Student: The target is an acetolactate synthase small subunit from an unclassified Armatimonadota bacterium: MSTRLHTITALVHNESGTLNRLSSLFRRRMFSLASMNAGDCEQDGLSRVTMVVQGDDHDLRQCVRQLDKCIDVIEVQDLNSNQSVQRELAFIQVQADVESRRAILDIAQVMHCEVVHLEPNSITLQVTAEPSRIDQVVALLNPIGITQIVRSGLVAIRVSN

The starting design is a 63-residue minibinder: SEEERKNRLEFVKNLAADLQEVLEEQGEDLKAVVQEFIEDEEEGFYQVGFRVVPAEEAPKYIN

This is the structural model for those sequences.
């Protein structure tokens, strides 16, 4: 109850040695990672790592300080303490028959999901939203029969202070 | 580049495996599932990551 989900982004050199040292840091520091992803950024040779950490404010500050001390980390941003925009894209594939098809489409309309593929026994939905909203969509569709979920991972950016 | 993608995937897989060991040692019924996301093979968006989910939910993410 006192813990929160915190979003941290870091720019790191995209080399195997650098990434291995980051892995060792996370293993030894006992941070509760809920998710992490690595992807392209605006600079060649660098990766943007976006992490979601569960902990209190003290745990978060320790995580940021330890990352900031790592020579391989160029920049660390705590997005939960600043204004930010955070989004994730998900594809959700759902079992469908004549009766469940209507329910799936109603949920999609209410939750603002796009139908991106239809088959006789399957509907594929797309949703771009904050992760918690995607979780809500998954929870609504679970009783009907989700067969696959593909999530892009969080994309987050700081907006002006 | 292909080398950058390989490095990111290896990083994510190794960290997810290490985290999975910790979760199992602590008796948690949780799985660290790895997913790659590729929108356009040539010039498109590429991201790879892991997500911790309840073990009963993991099959939906692994396919």
């Amino acid at each position: 109850m006192s813990t929160r989900l915190h979003t941290i982004t870091a720019l790191v050199h995209n080399e195997s040695g650098t990434l291995n040292r980051l892995s060792s840091l996370f293993r030894r520091r006992m941070f509760s990672l809920a998710s992490m992803n690595a992807g392209d950024c605006e600079q060649d040779g660098l990766s943007r790592v976006t992490m979601v950490v569960q902990g209190d404010d003290h745990d978060l500050r320790q995580c940021v300080r330890q990352l900031d001390k790592c020579i391989d980390v160029i920049e660390v941003q705590d997005l939960n303490s600043n204004q930010s925009v955070q989004r994730e894209l998900a594809f959700i594939q759902v079992q469908a028959d004549v009766e469940s098809r209507r329910a799936i489409l109603d949920i999609a309309q209410v939750m603002h999901c796009e139908v991106v593929h239809l088959e006789p026994n399957s509907i594929t939905l797309q949703v771009t939203a904050e992760p918690s909203r995607i979780d809500q969509v998954v929870a609504l569709l679970n009783p009907i029969g989700i067969t696959q979920i593909v999530r892009s991972g969080l994309v987050a950016i700081r907006v002006s202070n | 580049s292909e080398e950058e993608r390989k490095n990111r995937l290896e990083f994510v897989k190794n960290l997810a495996a290490d985290l999975q060991e910790v979760l199992e040692e602590q008796g948690e019924d949780l799985k660290a599932v790895v997913q790659e996301f590729i929108e356009d093979e040539e010039e498109g968006f590429y991201q790879v990551g892991f997500r911790v989910v309840p073990a009963e939910e993991a099959p939906k993410y692994i396919n």

Where do they meet?

Tutor: The binder's first helix lies against the target's L19, L22, S23, F26 and M36. Its second strand pairs with the target strand through A34, M36 and A38, while its first strand and C-terminal region reach the target's L89, F91 and I149 to S152. All structures and binding effects here are computed predictions, not experimental measurements.

Student: What happens with E4Q and D18P, both in the binder's first helix?

Tutor: Predicted binding is about the same, so the starting design remains the running best. Q4 still touches the target's N14 and removes a negative charge near its D40, but loses a hydrogen bond to its G45. P18 gives up the salt bridge to the target's R27. Gains and losses may cancel.

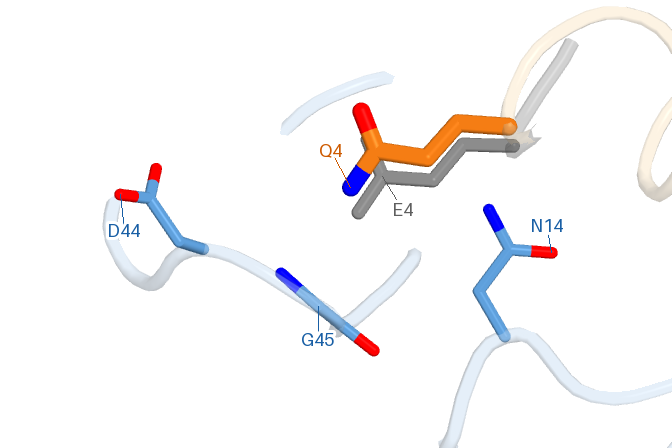
E4Q beside the target's N14, D44 and G45, with the old side chain gray, the new one orange and target residues blue. In every panel, a dashed line is a polar contact in that particular model; the description keeps to bonds found in a majority of the models.

Student: And E4I with L19Q, in the same helix?

Tutor: This design is predicted to bind better and becomes the running best. I4 loses the glutamate's hydrogen bonds but still rests on the target's N14, with no charge to repel its D40. Q19, like the leucine, only grazes the target around L33. Elsewhere, binder V12 gains contact with target M36. Neither substitution can take sole credit.

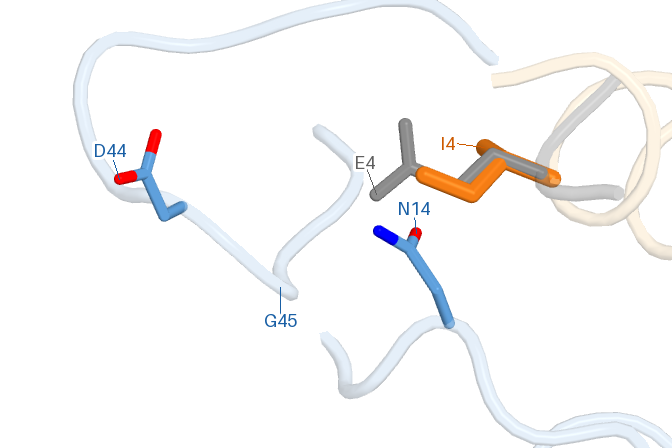
E4I near the target's N14, D44 and G45.

Student: What about R8L in that helix, with I62P near the C-terminus?

Tutor: Predicted binding is stronger, and both carry forward. L8 gives up arginine's salt bridge to the target's D40 and hydrogen bond to its S47, fitting against its A38, G39 and S47. P62 meets the target's Q148, where isoleucine has no lasting contact. Binder Y46 also gains backbone pairing with target D40, which may help offset the lost salt bridge.

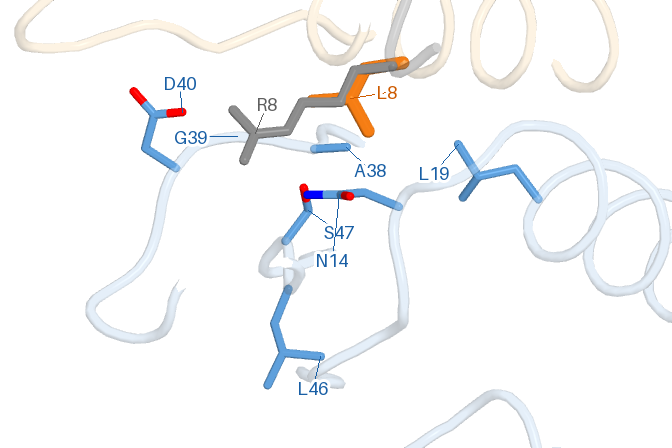
R8L with the target's A38, G39, D40 and S47.

Student: How does F11S in the first helix fare with E57H in the second?

Tutor: The pair is predicted to be very harmful. Binder F11 nestles among the target's L19, L22, S23 and M36, whereas serine reaches only L19. H57 gains a hydrogen bond to the target's N142, but I infer that this cannot make up for uncovering a largely hydrophobic patch.

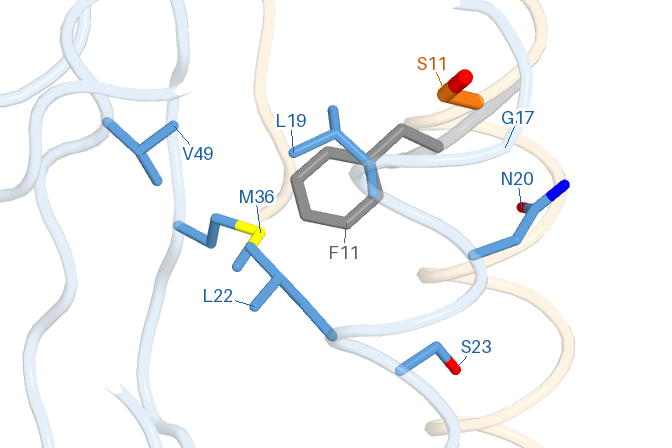
F11S among the target's L19, L22, S23 and M36.

Student: Suppose the binder's strands take F37Y and F50N.

Tutor: Predicted binding is far weaker, and no reliable bound arrangement emerges. In the running best, F37 lies on the target's L89, F91 and S152, and F50 on its L33 and M36. An added hydroxyl or a small polar amide could suit these greasy surfaces poorly, but the new contacts are unknown.

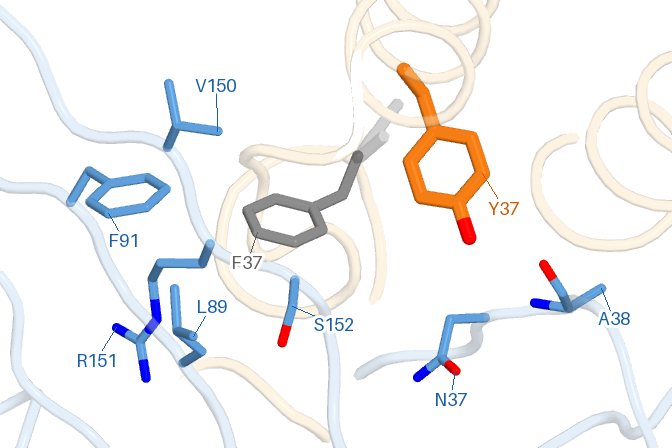
F37Y, overlaid on the earlier design's pose, near the target's L89, F91 and S152.

Student: What of F11W with V48A, in the second strand?

Tutor: That design is predicted to bind much worse and has no trustworthy pose. Tryptophan may be awkward in the space F11 fills by the target's L19 and M36. V48 pairs with the target's A38 through its backbone, and alanine favors strands less than valine does. Both explanations are guesses.

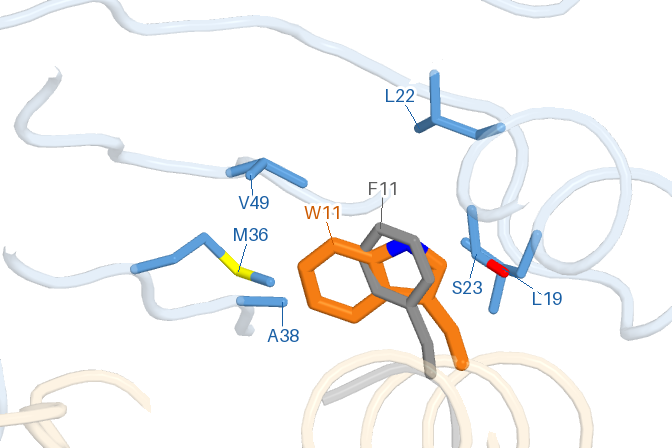
F11W, superimposed on the earlier design's pose, by the target's L19, L22, S23 and M36.

Student: How about N7Y in the first helix and Y46R in the second strand?

Tutor: Together they are predicted to be very harmful. Y7 still touches the target's S16 but lacks asparagine's hydrogen bond to its N14 backbone. R46 could in principle attract the target's D40, yet hardly reaches it, and the backbone bonds that Y46 makes there disappear. This end of the strand pairing seems to loosen.

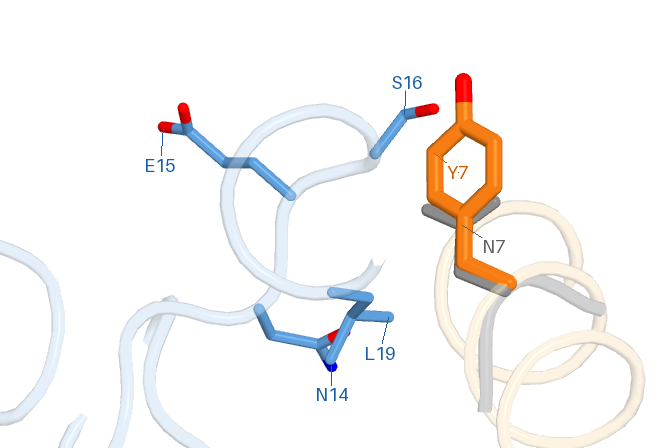
N7Y beside the target's N14 and S16.

Student: And Q35S in the first strand, with R51F in the second?

Tutor: Predicted binding is much weaker. Binder Q35 hydrogen-bonds to the backbone of the target's I149 and R151, while the shorter serine keeps only R151. F51 lies against the target's R151 and G153, removing a nearby like charge but also the salt bridge to its E88. The lost polar links probably outweigh that relief.

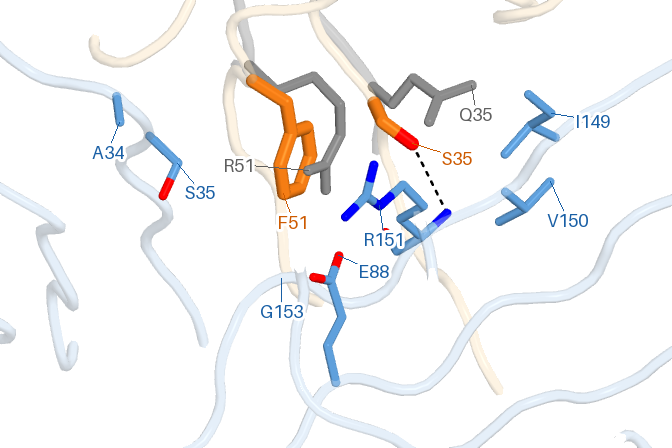
R51F and Q35S with the target's E88, I149, R151 and G153.

Student: What do G44D, in a loop, and K60R, in the second helix, do?

Tutor: The design is predicted to bind worse. R60 keeps lysine's bonds to the target's N142 and I149 but loses contact with its I146. D44 only brushes the target's D40, as glycine does, though it brings a like charge there and restricts the loop's flexibility. Either could contribute.

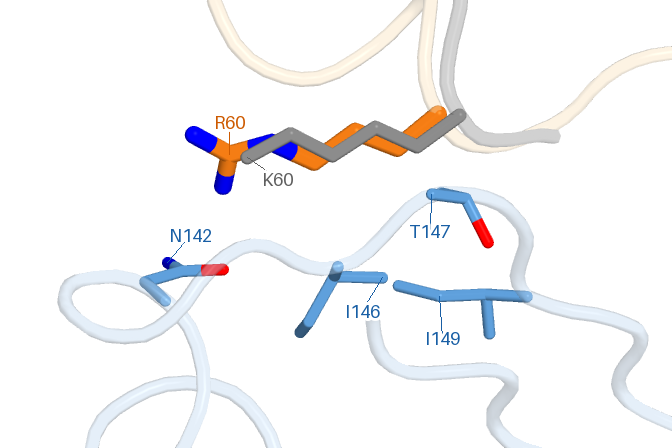
K60R near the target's N142, I146 and I149.

Student: Take Q19V with V48W.

Tutor: Predicted binding is far weaker. In the running best, Q19 now hydrogen-bonds to the target's L33 backbone; valine touches L33, but its side chain cannot form that bond. W48 retains the pairing with the target's A38 and gains nothing from its bulk, while binder Y46 loses a hydrogen bond to target D40.

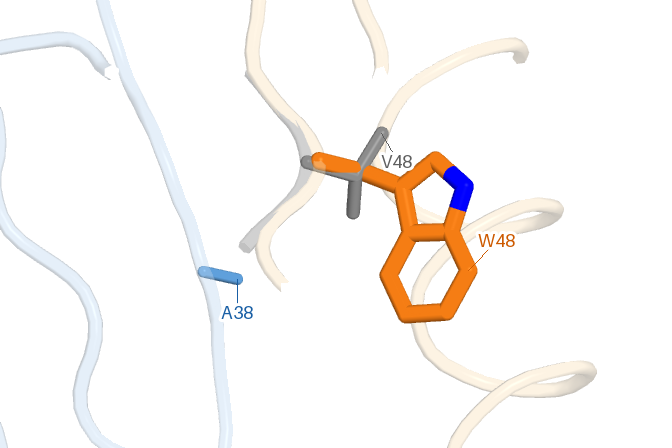
V48W beside the target's A38.

Student: What about F50W and R51Y, neighbors on the second strand?

Tutor: They are predicted to be very harmful as a pair. W50 spreads further, across the target's L33 to M36, and Y51 trades the salt bridge to its E88 for hydrogen bonds to its S152 and G153 backbone. However, binder V52 loses its pairing with target A34. The extra side-chain contacts seem to come at the expense of the shared sheet.

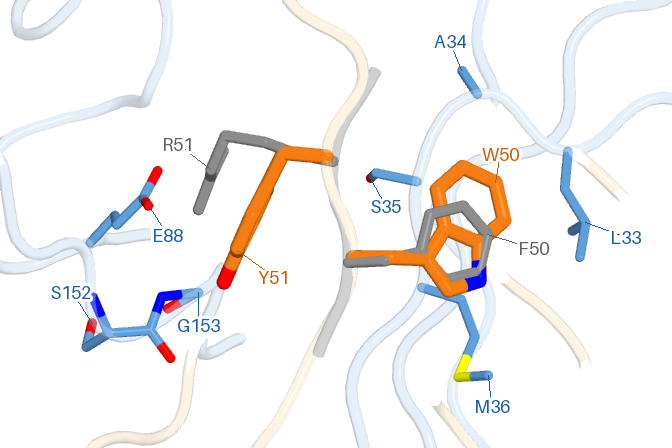
R51Y and F50W with the target's L33 to M36, E88, S152 and G153.

Student: And F11E together with E57D?

Tutor: This version is predicted to bind worse. E11 hydrogen-bonds to the backbone of the target's G17 and L19, leaving its L22, S23 and M36. D57, like the glutamate, scarcely meets the target's N142. As with serine, the likely cost is losing the ring's hydrophobic cover.

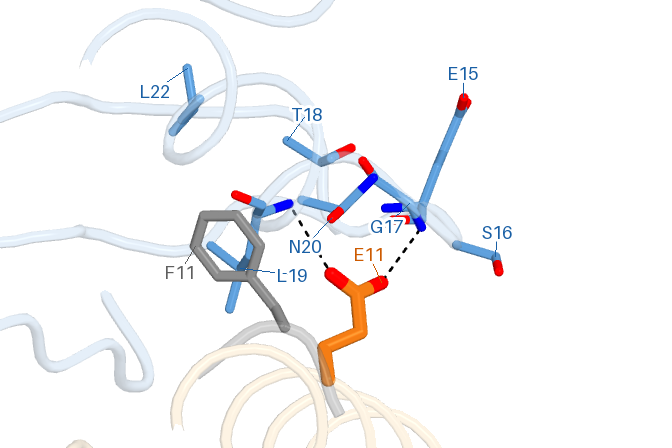
F11E near the target's S16, G17, L19 and L22.

Student: How do V12I and V22L, both in the first helix, turn out?

Tutor: Predicted binding is stronger, making this the running best. With an extra carbon, I12 extends from the target's M36 to its N37. L22 only skims the target's M30 to S32, whereas valine sits against M30. Binder Q19 gains a hydrogen bond to the target's F31 backbone, and binder F50 reaches its S35. The helix may be settling more snugly.

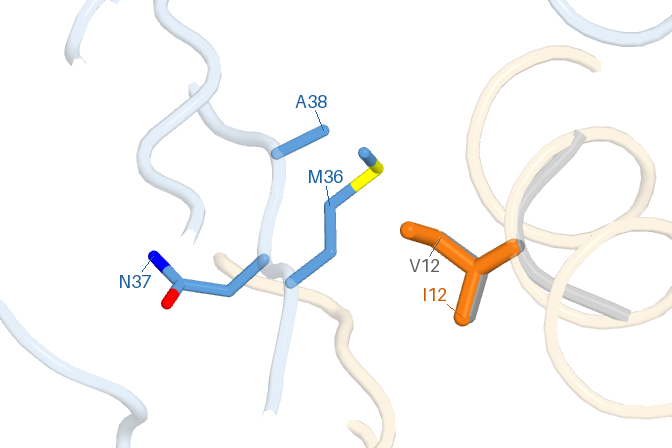
V12I against the target's M36, N37 and A38.

Student: What if F11W comes with L8E?

Tutor: The result is predicted to bind worse. E8 hydrogen-bonds to the target's S47 but puts a negative charge near its D40. W11 bonds to the target's L19 and S23 and reaches its A38 and V49, yet leaves M36. So tryptophan can fit, but binder Q19 loses contacts, hinting that the helix shifts.

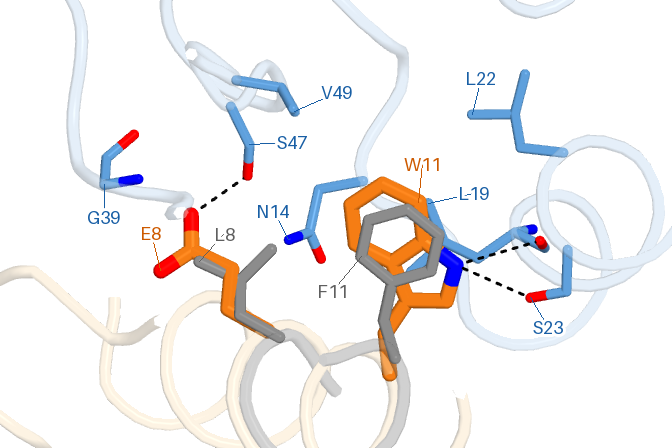
F11W and L8E with the target's L19, L22, S23, S47 and V49.

Student: And L15F with E21L, also in that helix?

Tutor: These are predicted to be harmless but no help, so the running best stands. F15 touches the target's S23, F26 and M36, just as leucine does. E21 is barely in reach of the target's R27, and L21 has no consistent contact. Position 15 appears to accept either hydrophobic shape.

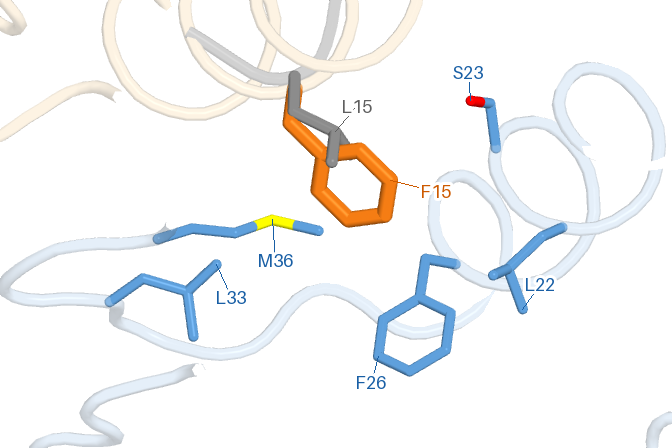
L15F with the target's S23, F26 and M36.

Student: What follows from Q19Y and F50I?

Tutor: Predicted binding is much weaker. Y19 keeps a hydrogen bond to the target's L33 and adds contact with its M30, but loses the bond to its F31. I50 preserves backbone pairing with the target's M36 without the ring's contacts on L33, S35 and M36. Binder F11 also leaves target M36, suggesting that the hydrophobic center loosens.

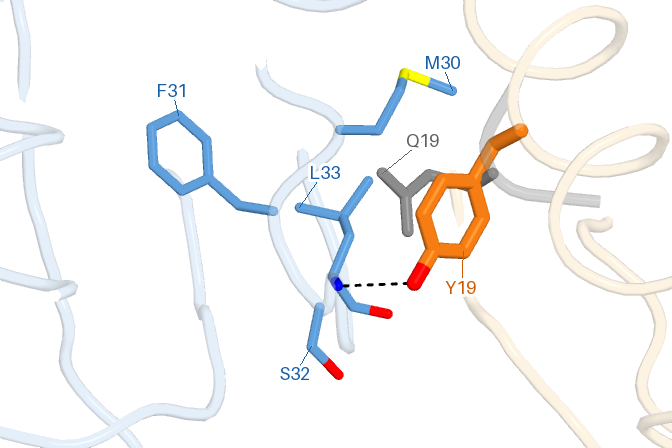
Q19Y beside the target's M30, F31 and L33.

Student: How about Q35D and F37W on the first strand?

Tutor: This design is predicted to bind far worse. D35, like serine, keeps the bond to the target's R151 backbone but loses the one to I149. W37 retains phenylalanine's contacts and adds the target's V150, while binder P62 loses target Q148. Glutamine's reach may matter, though tryptophan's bulk could also be responsible.

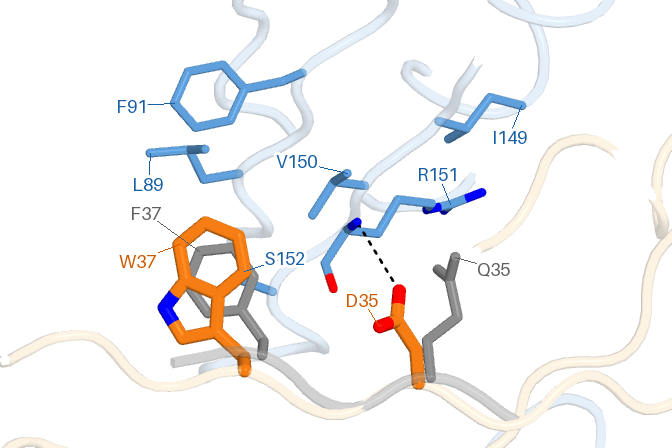
F37W and Q35D with the target's L89, F91, I149, V150 and R151.

Student: Which design is best overall?

Tutor: The one carrying E4I, R8L, V12I, L19Q, V22L and I62P. It is predicted to bind far better than the start, with a confidently modelled interface: SEEIRKNLLEFIKNLAADQQELLEEQGEDLKAVVQEFIEDEEEGFYQVGFRVVPAEEAPKYPN

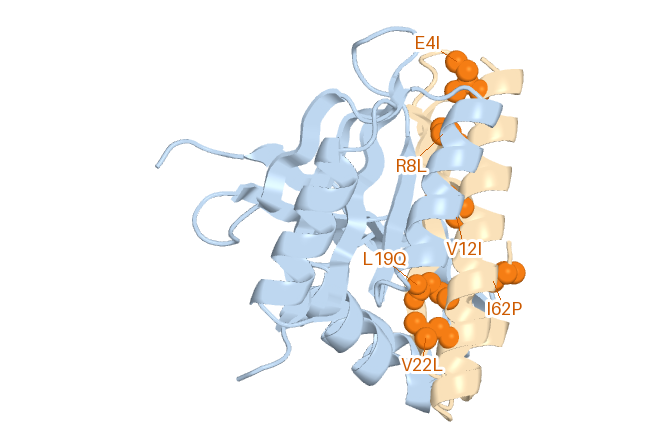
The final complex, with the target pale blue, the binder pale orange and side chains that differ from the start as orange spheres.

Student: So what does this target want from a binder?

Tutor: Every step pairs two substitutions, so single-position lessons are inferences. The predictions favor a hydrophobic center around the target's M36, formed by binder F11 and F50, isoleucine at 12, and leucine or phenylalanine at 15. Binder F37 covers the target's L89 and F91. They also favor unbroken backbone pairing from binder Y46, V48, F50 and V52 to the target's D40, A38, M36 and A34.

Around the edges, they favor uncharged I4 and L8 near the target's N14 and D40, and proline at 62 against its Q148. Binder N7, Q19 and Q35 supply amides that reach the target's backbone, R51 a positive charge for its E88, and K60 contacts with its N142 and I146.

They argue against replacing the three interface phenylalanines, even with larger rings, shortening binder Q35, putting acids near the target's D40, or adding bulk that disturbs the strand pairing.